Our target was eL31, a protein of the large ribosomal subunit. The site on it was a stretch of beta strands beside the N-terminal tail, where aromatic and small side chains lay among charged ones, most of them acidic.

The target sequence was: MSASDFEERVVTIPLRDARAEPNHKRADKAMILIREHLAKHFSVDEDAVRLDPSINEAAWARGRANTPSKIRVRAARFEEEGEAIVEAETAE

We began with this 85-residue minibinder: SLEEVYEAVEENVRKHFPEYYKELKKYAKEARKEGMDVDEFEEFLLKKFRRAKSLRFFLRIHFRLIRKAIKREKKKKKKKGKKKH

Modelled complex:
């Protein structure tokens, strides 16, 4: 029951590319961008990234048309059943 | 075992969150006296550390891993218990 591989970082993720989407799709694009960024940052597959609901809530906080230009998340890489996993929540 | 859970939580908080270790050890001593199980222990700690965002994040992850380890041990015991058949 060791967490010796636990590695936490606060990461700022740019979300400007989500603004290219239609208003009703911007939050979904933001979530895709967050997942892609964290997967790259921690060198894991996107399927290994778990996003806490607080991140989705932050992406929608200003309404569907007003996605933030960036988001700060608290994310950690750890091992679960021999696989590297990343979990993240809002750092705001 | 439950004692292994308490020890693992104390050790990992000492390593990753030394600033909270003294308080954590005090609360773990209280939890042992009350006979708290894994779920009660996690809830107790999260109530005590409401403002410590990174510690709370770590604790939620750590207790999830602990519960998975307990499930694996139960499966091993079931396999050993069937060796007489």
């Amino acid at each position: 029951m060791s967490a010796s591989d636990f590695e936490e970082r606060v990461v700022t993720i740019p979300l400007r590319d989500a603004r290219a989407e239609p208003n009703h799709k911007r939050a979904d694009k933001a979530m895709i961008l967050i997942r892609e960024h964290l997967a790259k940052h921690f060198s894991v597959d996107e399927d290994a990234v778990r996003l806490d609901p607080s991140i989705n809530e932050a992406a929608w906080a200003r309404g569907r048309a007003n996605t933030p230009s960036k988001i700060r998340v608290r994310a950690a890489r750890f091992e679960e059943e021999g696989e590297a996993i990343v979990e993240a929540e809002t750092a705001e | 075992s439950l004692e292994e859970v308490y020890e693992a939580v104390e050790e990992n908080v000492r390593k990753h969150f030394p600033e909270y270790y003294k308080e954590l050890k005090k609360y773990a001593k209280e939890a042992r006296k009350e006979g708290m199980d894994v779920d009660e222990f996690e809830e107790f700690l999260l109530k005590k550390f409401r403002r410590a965002k990174s510690l709370r994040f770590f604790l939620r992850i750590h207790f999830r891993l602990i519960r998975k380890a307990i499930k694996r041990e139960k499966k091993k015991k079931k396999k050993k218990g069937k060796k007489k058949h």

Its first helix met the target's tail, while its fourth lay across the strands. Every structure and binding outcome here came from computation, not experiment. A script chose the mutations, making each set on the best design so far, which we will call the parent.

## Design 1: E4L/V5A

We started in helix 1, where neither Glu4 nor Val5 of the binder had a steady contact with the target. With E4L/V5A introduced, predicted affinity rose, and this became the parent. The new residues stayed off the target too, and binder Phe58 even lost its contact with target Ala3, so the contacts did not explain the gain.

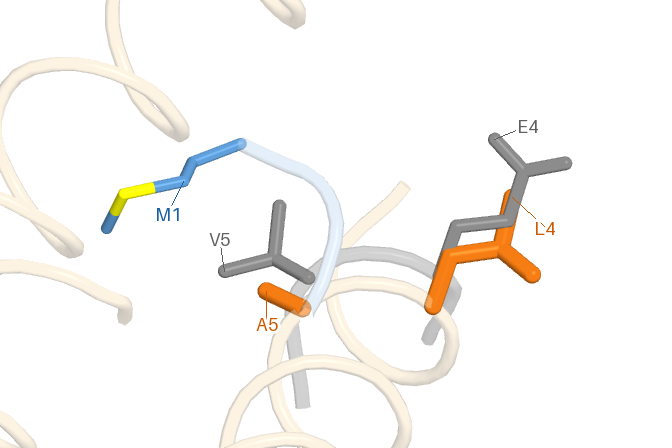
E4L/V5A is shown with target Met1, with old side chains in gray, new ones in orange and the target in blue. Only one of the repeated predictions is pictured each time, with dashes for its possible hydrogen bonds; only those that persist from model to model count as bonds in the text.

## Design 2: S54H/I61V

In binder helix 4, Ser54 hydrogen-bonded to target Glu8 and Arg74, while Ile61 rested against target Phe6, Phe78 and Glu87. The S54H/I61V variant was predicted to bind far less tightly than the parent. It could not be placed reliably, so we can only guess that histidine was too bulky or valine too short.

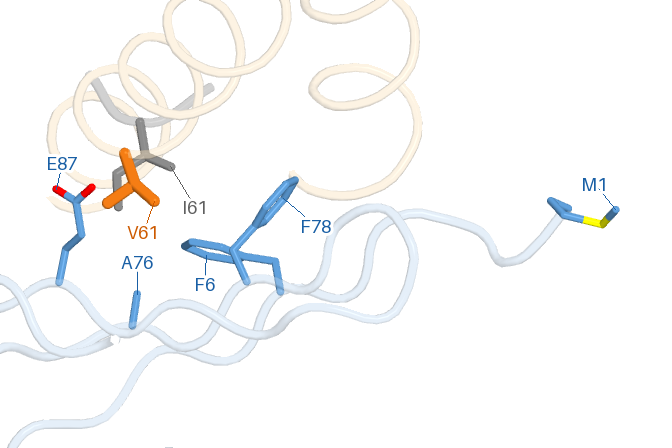
I61V is shown with target Phe6, Phe78 and Glu87.

## Design 3: K53D/K68R

K53D/K68R modified two helix 4 lysines: Lys53, which grazed target Arg74 and Glu89, and Lys68, which formed a salt bridge with target Glu80. Computed affinity fell sharply. Asp53 gained a bridge to Arg74, and Arg68 kept the one to Glu80 but sat near target Arg50. That repulsion, or an extra acid facing an acidic site, may have outweighed the new pairing.

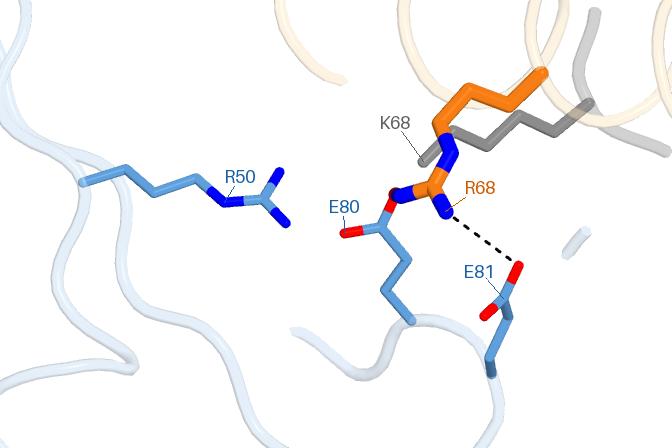
K68R is shown with target Arg50, Glu80 and Glu81.

## Design 4: F58Y/L65Y

F58Y/L65Y put tyrosines in place of binder Phe58, which touched target Phe6, and binder Leu65, which touched target Phe78 and Glu80. In our screen, the pair was predicted to weaken binding greatly. No dependable arrangement emerged; perhaps these greasy contacts could not accommodate added bulk and hydroxyl groups.

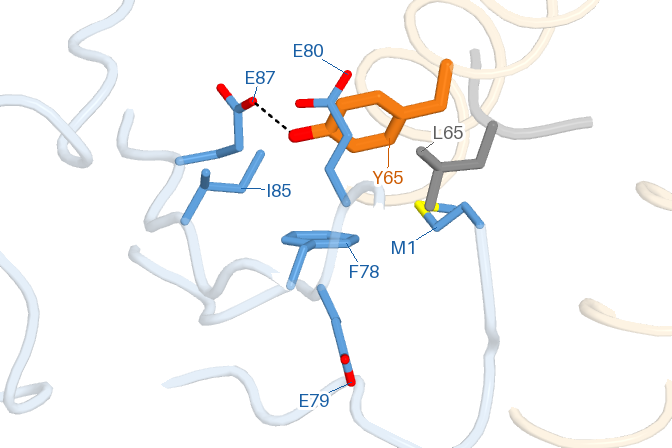
L65Y is shown with target Phe78, Glu80, Ile85 and Glu87.

## Design 5: S54A/L65S

Here the binder lost the Ser54 hydroxyl at target Glu8 and Arg74, and the leucine against target Phe78 and Glu80. With S54A/L65S introduced, predicted affinity dropped steeply. The complex was too uncertain to interpret, though giving up hydrogen bonding and hydrophobic packing together was a plausible cause.

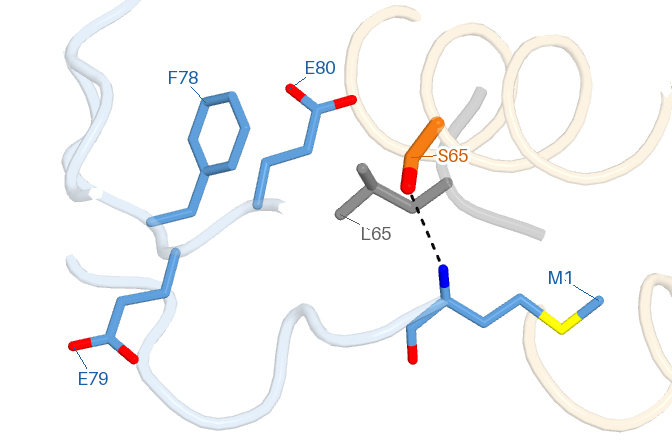
L65S is shown with target Phe78 and Glu80.

## Design 6: S54L/L65V

The same hydrogen-bonding serine and packing leucine then both received branched, nonpolar replacements. The S54L/L65V variant was expected to bind much more weakly than the parent. Leu54 leaned on target Arg74 without hydrogen bonding, and Val65 touched target Met1 and Phe78 but not Glu80. New contacts from binder His16 and Phe17 to target Glu8 apparently could not compensate.

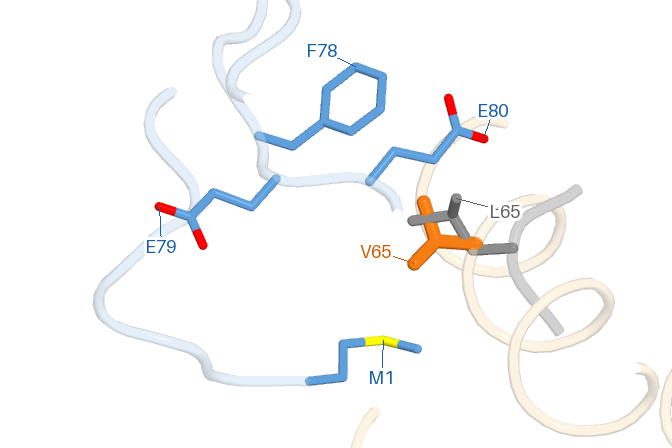
L65V is shown with target Met1, Phe78 and Glu80.

## Design 7: F17K/K53A

F17K/K53A changed two marginal binder residues: Phe17, in a loop brushing target Glu8, and Lys53, just reaching target Arg74 and Glu89. Modelled affinity rose, and both mutations were carried forward. Lys17 formed a salt bridge with Glu8, while Ala53 remained peripheral. Binder Lys15, His16 and His62 also gained contacts with target Asp5, Ser4 and Phe6, respectively. Better charge pairing along the tail probably helped, although neither mutation was tested alone.

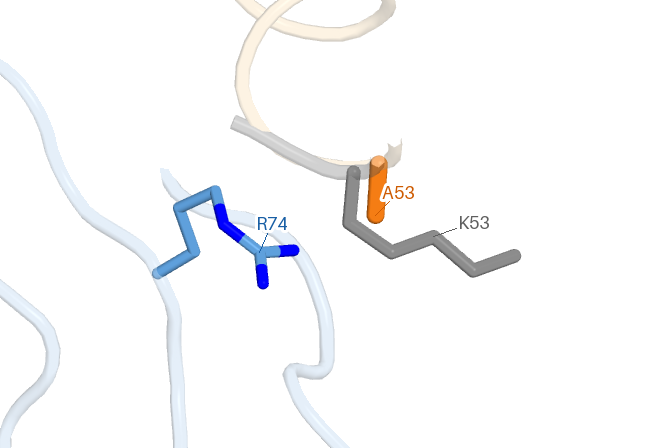
K53A is shown with target Arg74.

## Design 8: F58V/I61L

F58V/I61L reshaped two hydrophobic binder residues that shared target Phe6, with Ile61 also meeting target Phe78 and Glu87. The calculation predicted much weaker binding. Both replacements kept those partners, but helix 1 rearranged its contacts with the tail. Being hydrophobic was apparently not enough, and size and branching may have mattered.

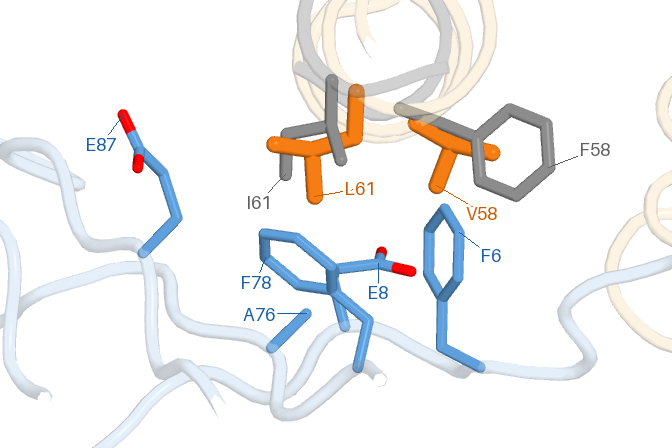
F58V/I61L is shown with target Phe6, Phe78 and Glu87.

## Design 9: N12E/A53I

Binder Asn12 touched target Ala3 and hydrogen-bonded to the backbone of Ser4, whereas binder Ala53 hardly reached the target. With N12E/A53I introduced, predicted affinity fell. Ile53 stayed marginal, Glu12 found no lasting partner, and neighboring contacts with the tail disappeared. A negative charge probably suited this acidic region poorly.

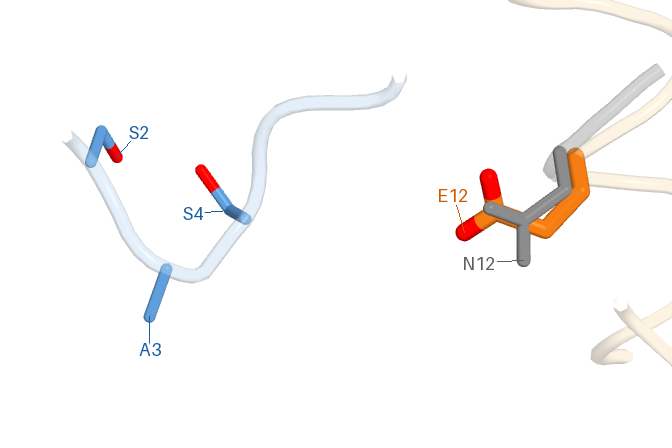
N12E is shown with target Ser2, Ala3 and Ser4.

## Design 10: K15H/I61H

Binder Lys15 touched target Ala3 and paired with Asp5, while binder Ile61 sat against target Phe6, Phe78 and Glu87. The K15H/I61H variant was modelled as binding far more loosely than the parent. There was no trustworthy complex to inspect, but histidine, polar and mostly uncharged, may have replaced neither the charge nor the packing.

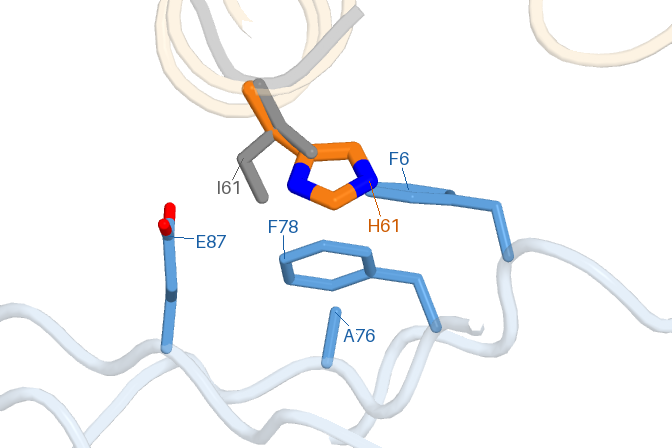
I61H is shown with target Phe6, Ala76, Phe78 and Glu87.

## Design 11: H16R/F57R

H16R/F57R altered both contacting helices. Binder His16 bonded to the target's Ser4 backbone and touched Asp5 and Phe6; binder Phe57 spanned target Arg74 to Ala76 and Glu87 to Glu89. Computed affinity plunged. Arg16 bonded to the Phe6 backbone as several tail contacts vanished, and Arg57 bridged to target Asp52, Glu87 and Glu89. Those bridges seemingly could not replace a ring lying across the strands.

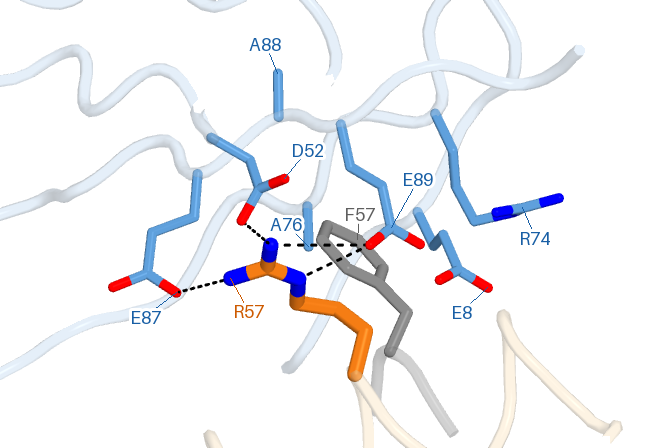
F57R is shown with target Asp52, Arg74, Glu87 and Glu89.

## Design 12: A8F/F57N

A8F/F57N enlarged binder Ala8, which touched target Met1, and again removed the ring spanning the strands. Our screen predicted weaker binding. Phe8 still met only Met1, Asn57 retained only target Glu89, and binder Ile61 lost target Phe6 and Glu87. Reduced packing was the likeliest explanation.

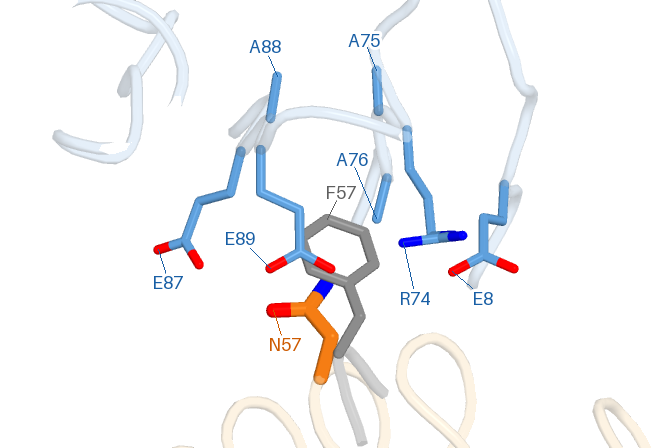
F57N is shown with target Arg74, Ala76, Glu87 and Glu89.

## Design 13: K17N/R64M

Binder Lys17 paired with target Glu8, and binder Arg64 with target Glu87, although it lay near the target's positive Arg50. With K17N/R64M introduced, expected affinity fell a long way. Asn17 made no steady contact, and Met64 settled on target Phe78. Losing the salt bridges probably cost more than relieving the repulsion returned.

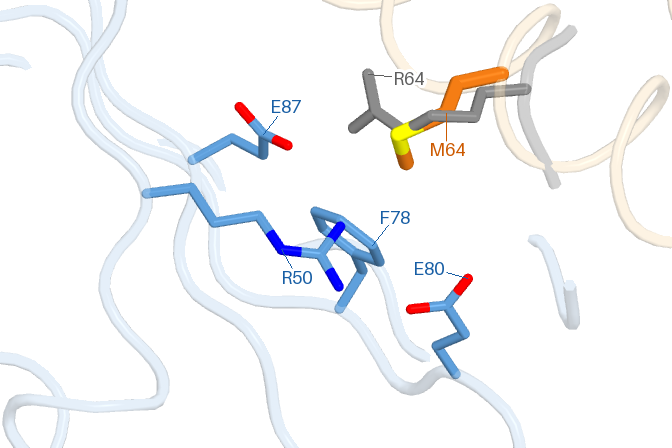
R64M is shown with target Arg50, Phe78, Glu80 and Glu87.

## Design 14: N12S/L65Y

Binder Asn12 held target Ala3 and Ser4, and binder Leu65 lay against target Phe78 and Glu80. The N12S/L65Y variant was predicted to bind much less tightly than the parent. Tyr65 kept leucine's partners, adding target Ile85 and a hydrogen bond to Glu87. Ser12, however, let go, and binder Lys15 and His16 lost their bonds to the tail, which may have outweighed those additions.

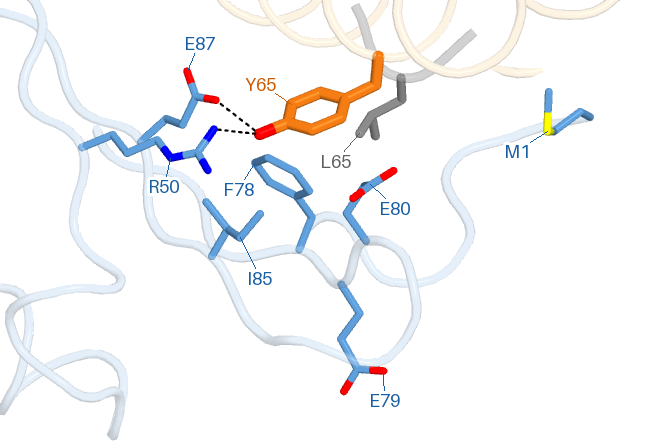
L65Y is shown with target Phe78, Glu80, Ile85 and Glu87.

## Design 15: R60K/I61M

R60K/I61M replaced binder Arg60, which bridged to target Glu89, and its neighbor Ile61, which contacted target Phe6, Phe78 and Glu87. Modelled affinity dropped heavily. Charge and hydrophobicity were both preserved, which suggested a problem of shape, but no reliable structure was available to show it.

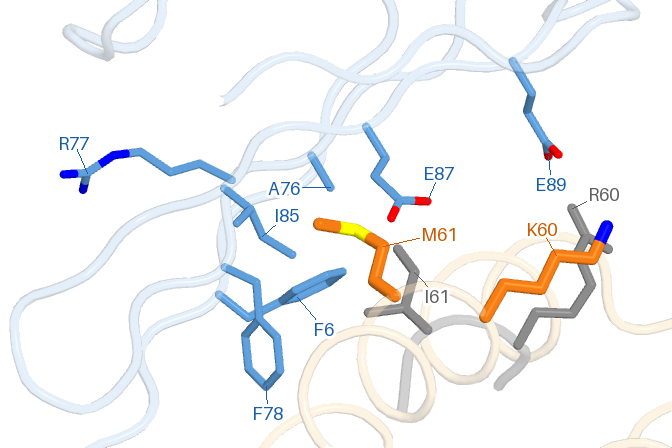
R60K/I61M is shown with target Phe6, Phe78, Glu87 and Glu89.

## Design 16: H16R/K68H

H16R/K68H changed binder His16, lying along target Ser4 to Phe6, and binder Lys68, paired with target Glu80. The combination was computed to weaken binding severely. Arg16 bonded to the Phe6 backbone without histidine's packing, and His68 touched target Glu80 and Glu81 without a salt bridge. Binder Lys15 also lost target Asp5, so poorer charge pairing may have contributed.

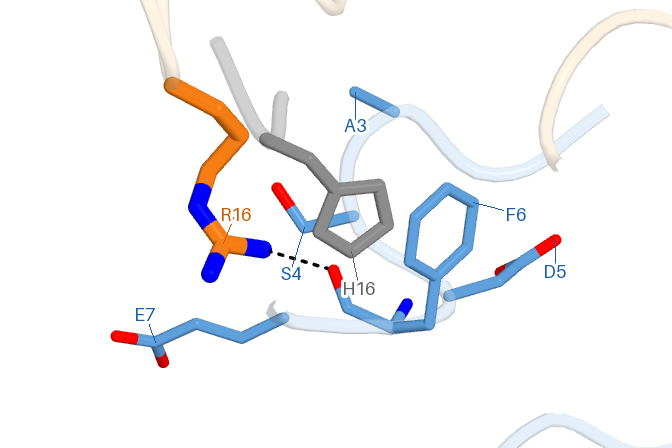
H16R is shown with target Ser4, Asp5 and Phe6.

## Design 17: H16F/I61R

Binder His16 bonded to the target's Ser4 backbone and touched Asp5 and Phe6, while binder Ile61 met target Phe6, Phe78 and Glu87. With H16F/I61R introduced, predicted affinity rose, and both mutations were kept. Phe16 lay against target Ala3, Asp5 and Phe6. Arg61 stayed on Phe78 and formed a salt bridge with Glu87, although binder Lys15 and Arg60 lost theirs. The phenyl ring may have suited the tail, and arginine may have supplied both packing and charge, but their contributions could not be separated.

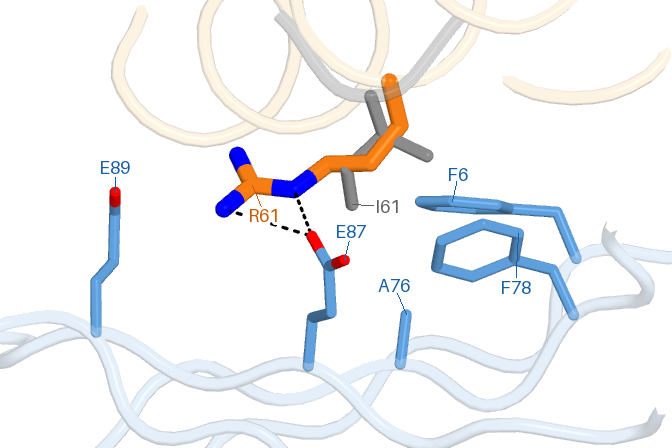
I61R is shown with target Phe6, Phe78 and Glu87.

## The resulting binder

That design was the best overall. It carried E4L/V5A, F17K/K53A and H16F/I61R, and was predicted to bind far better than the starting binder.

Its sequence was: SLELAYEAVEENVRKFKPEYYKELKKYAKEARKEGMDVDEFEEFLLKKFRRAASLRFFLRRHFRLIRKAIKREKKKKKKKGKKKH

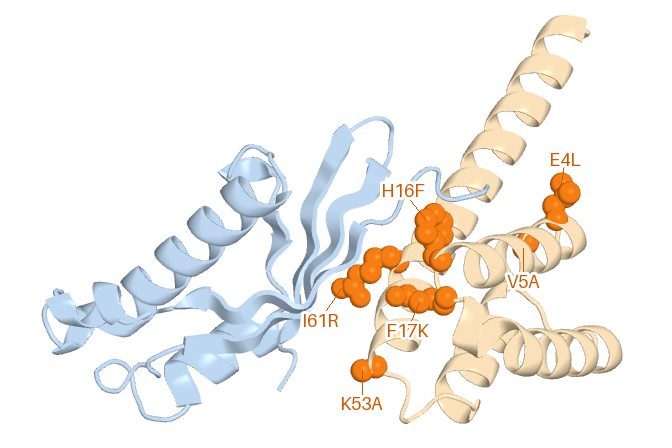
The whole complex is shown with the target in pale blue, the binder in pale orange and the mutated side chains as orange spheres.

So what did this target want? Mutations always came in pairs, so lessons about single positions remain inferences. On binder helix 4, the predictions favored phenylalanine at 57 across the strands and at 58 against target Phe6, leucine at 65, and a small hydrogen-bonding serine at 54. They also favored positive side chains at binder positions 17, 61, 64 and 68, facing target Glu8, Glu87, Glu80 and Glu81. Along the target's tail, they favored a backbone-binding asparagine at binder position 12 and an aromatic ring at 16.

The predictions argued against trading the ring at 57 for polar groups, removing the charges at 17, 64 or 68, and putting an acid at 12 or arginine at 16. Even conservative hydrophobic swaps at 61 appeared only in much poorer designs. What the predictions favored there was a side chain that kept its packing on target Phe78 while pairing with the neighboring acid.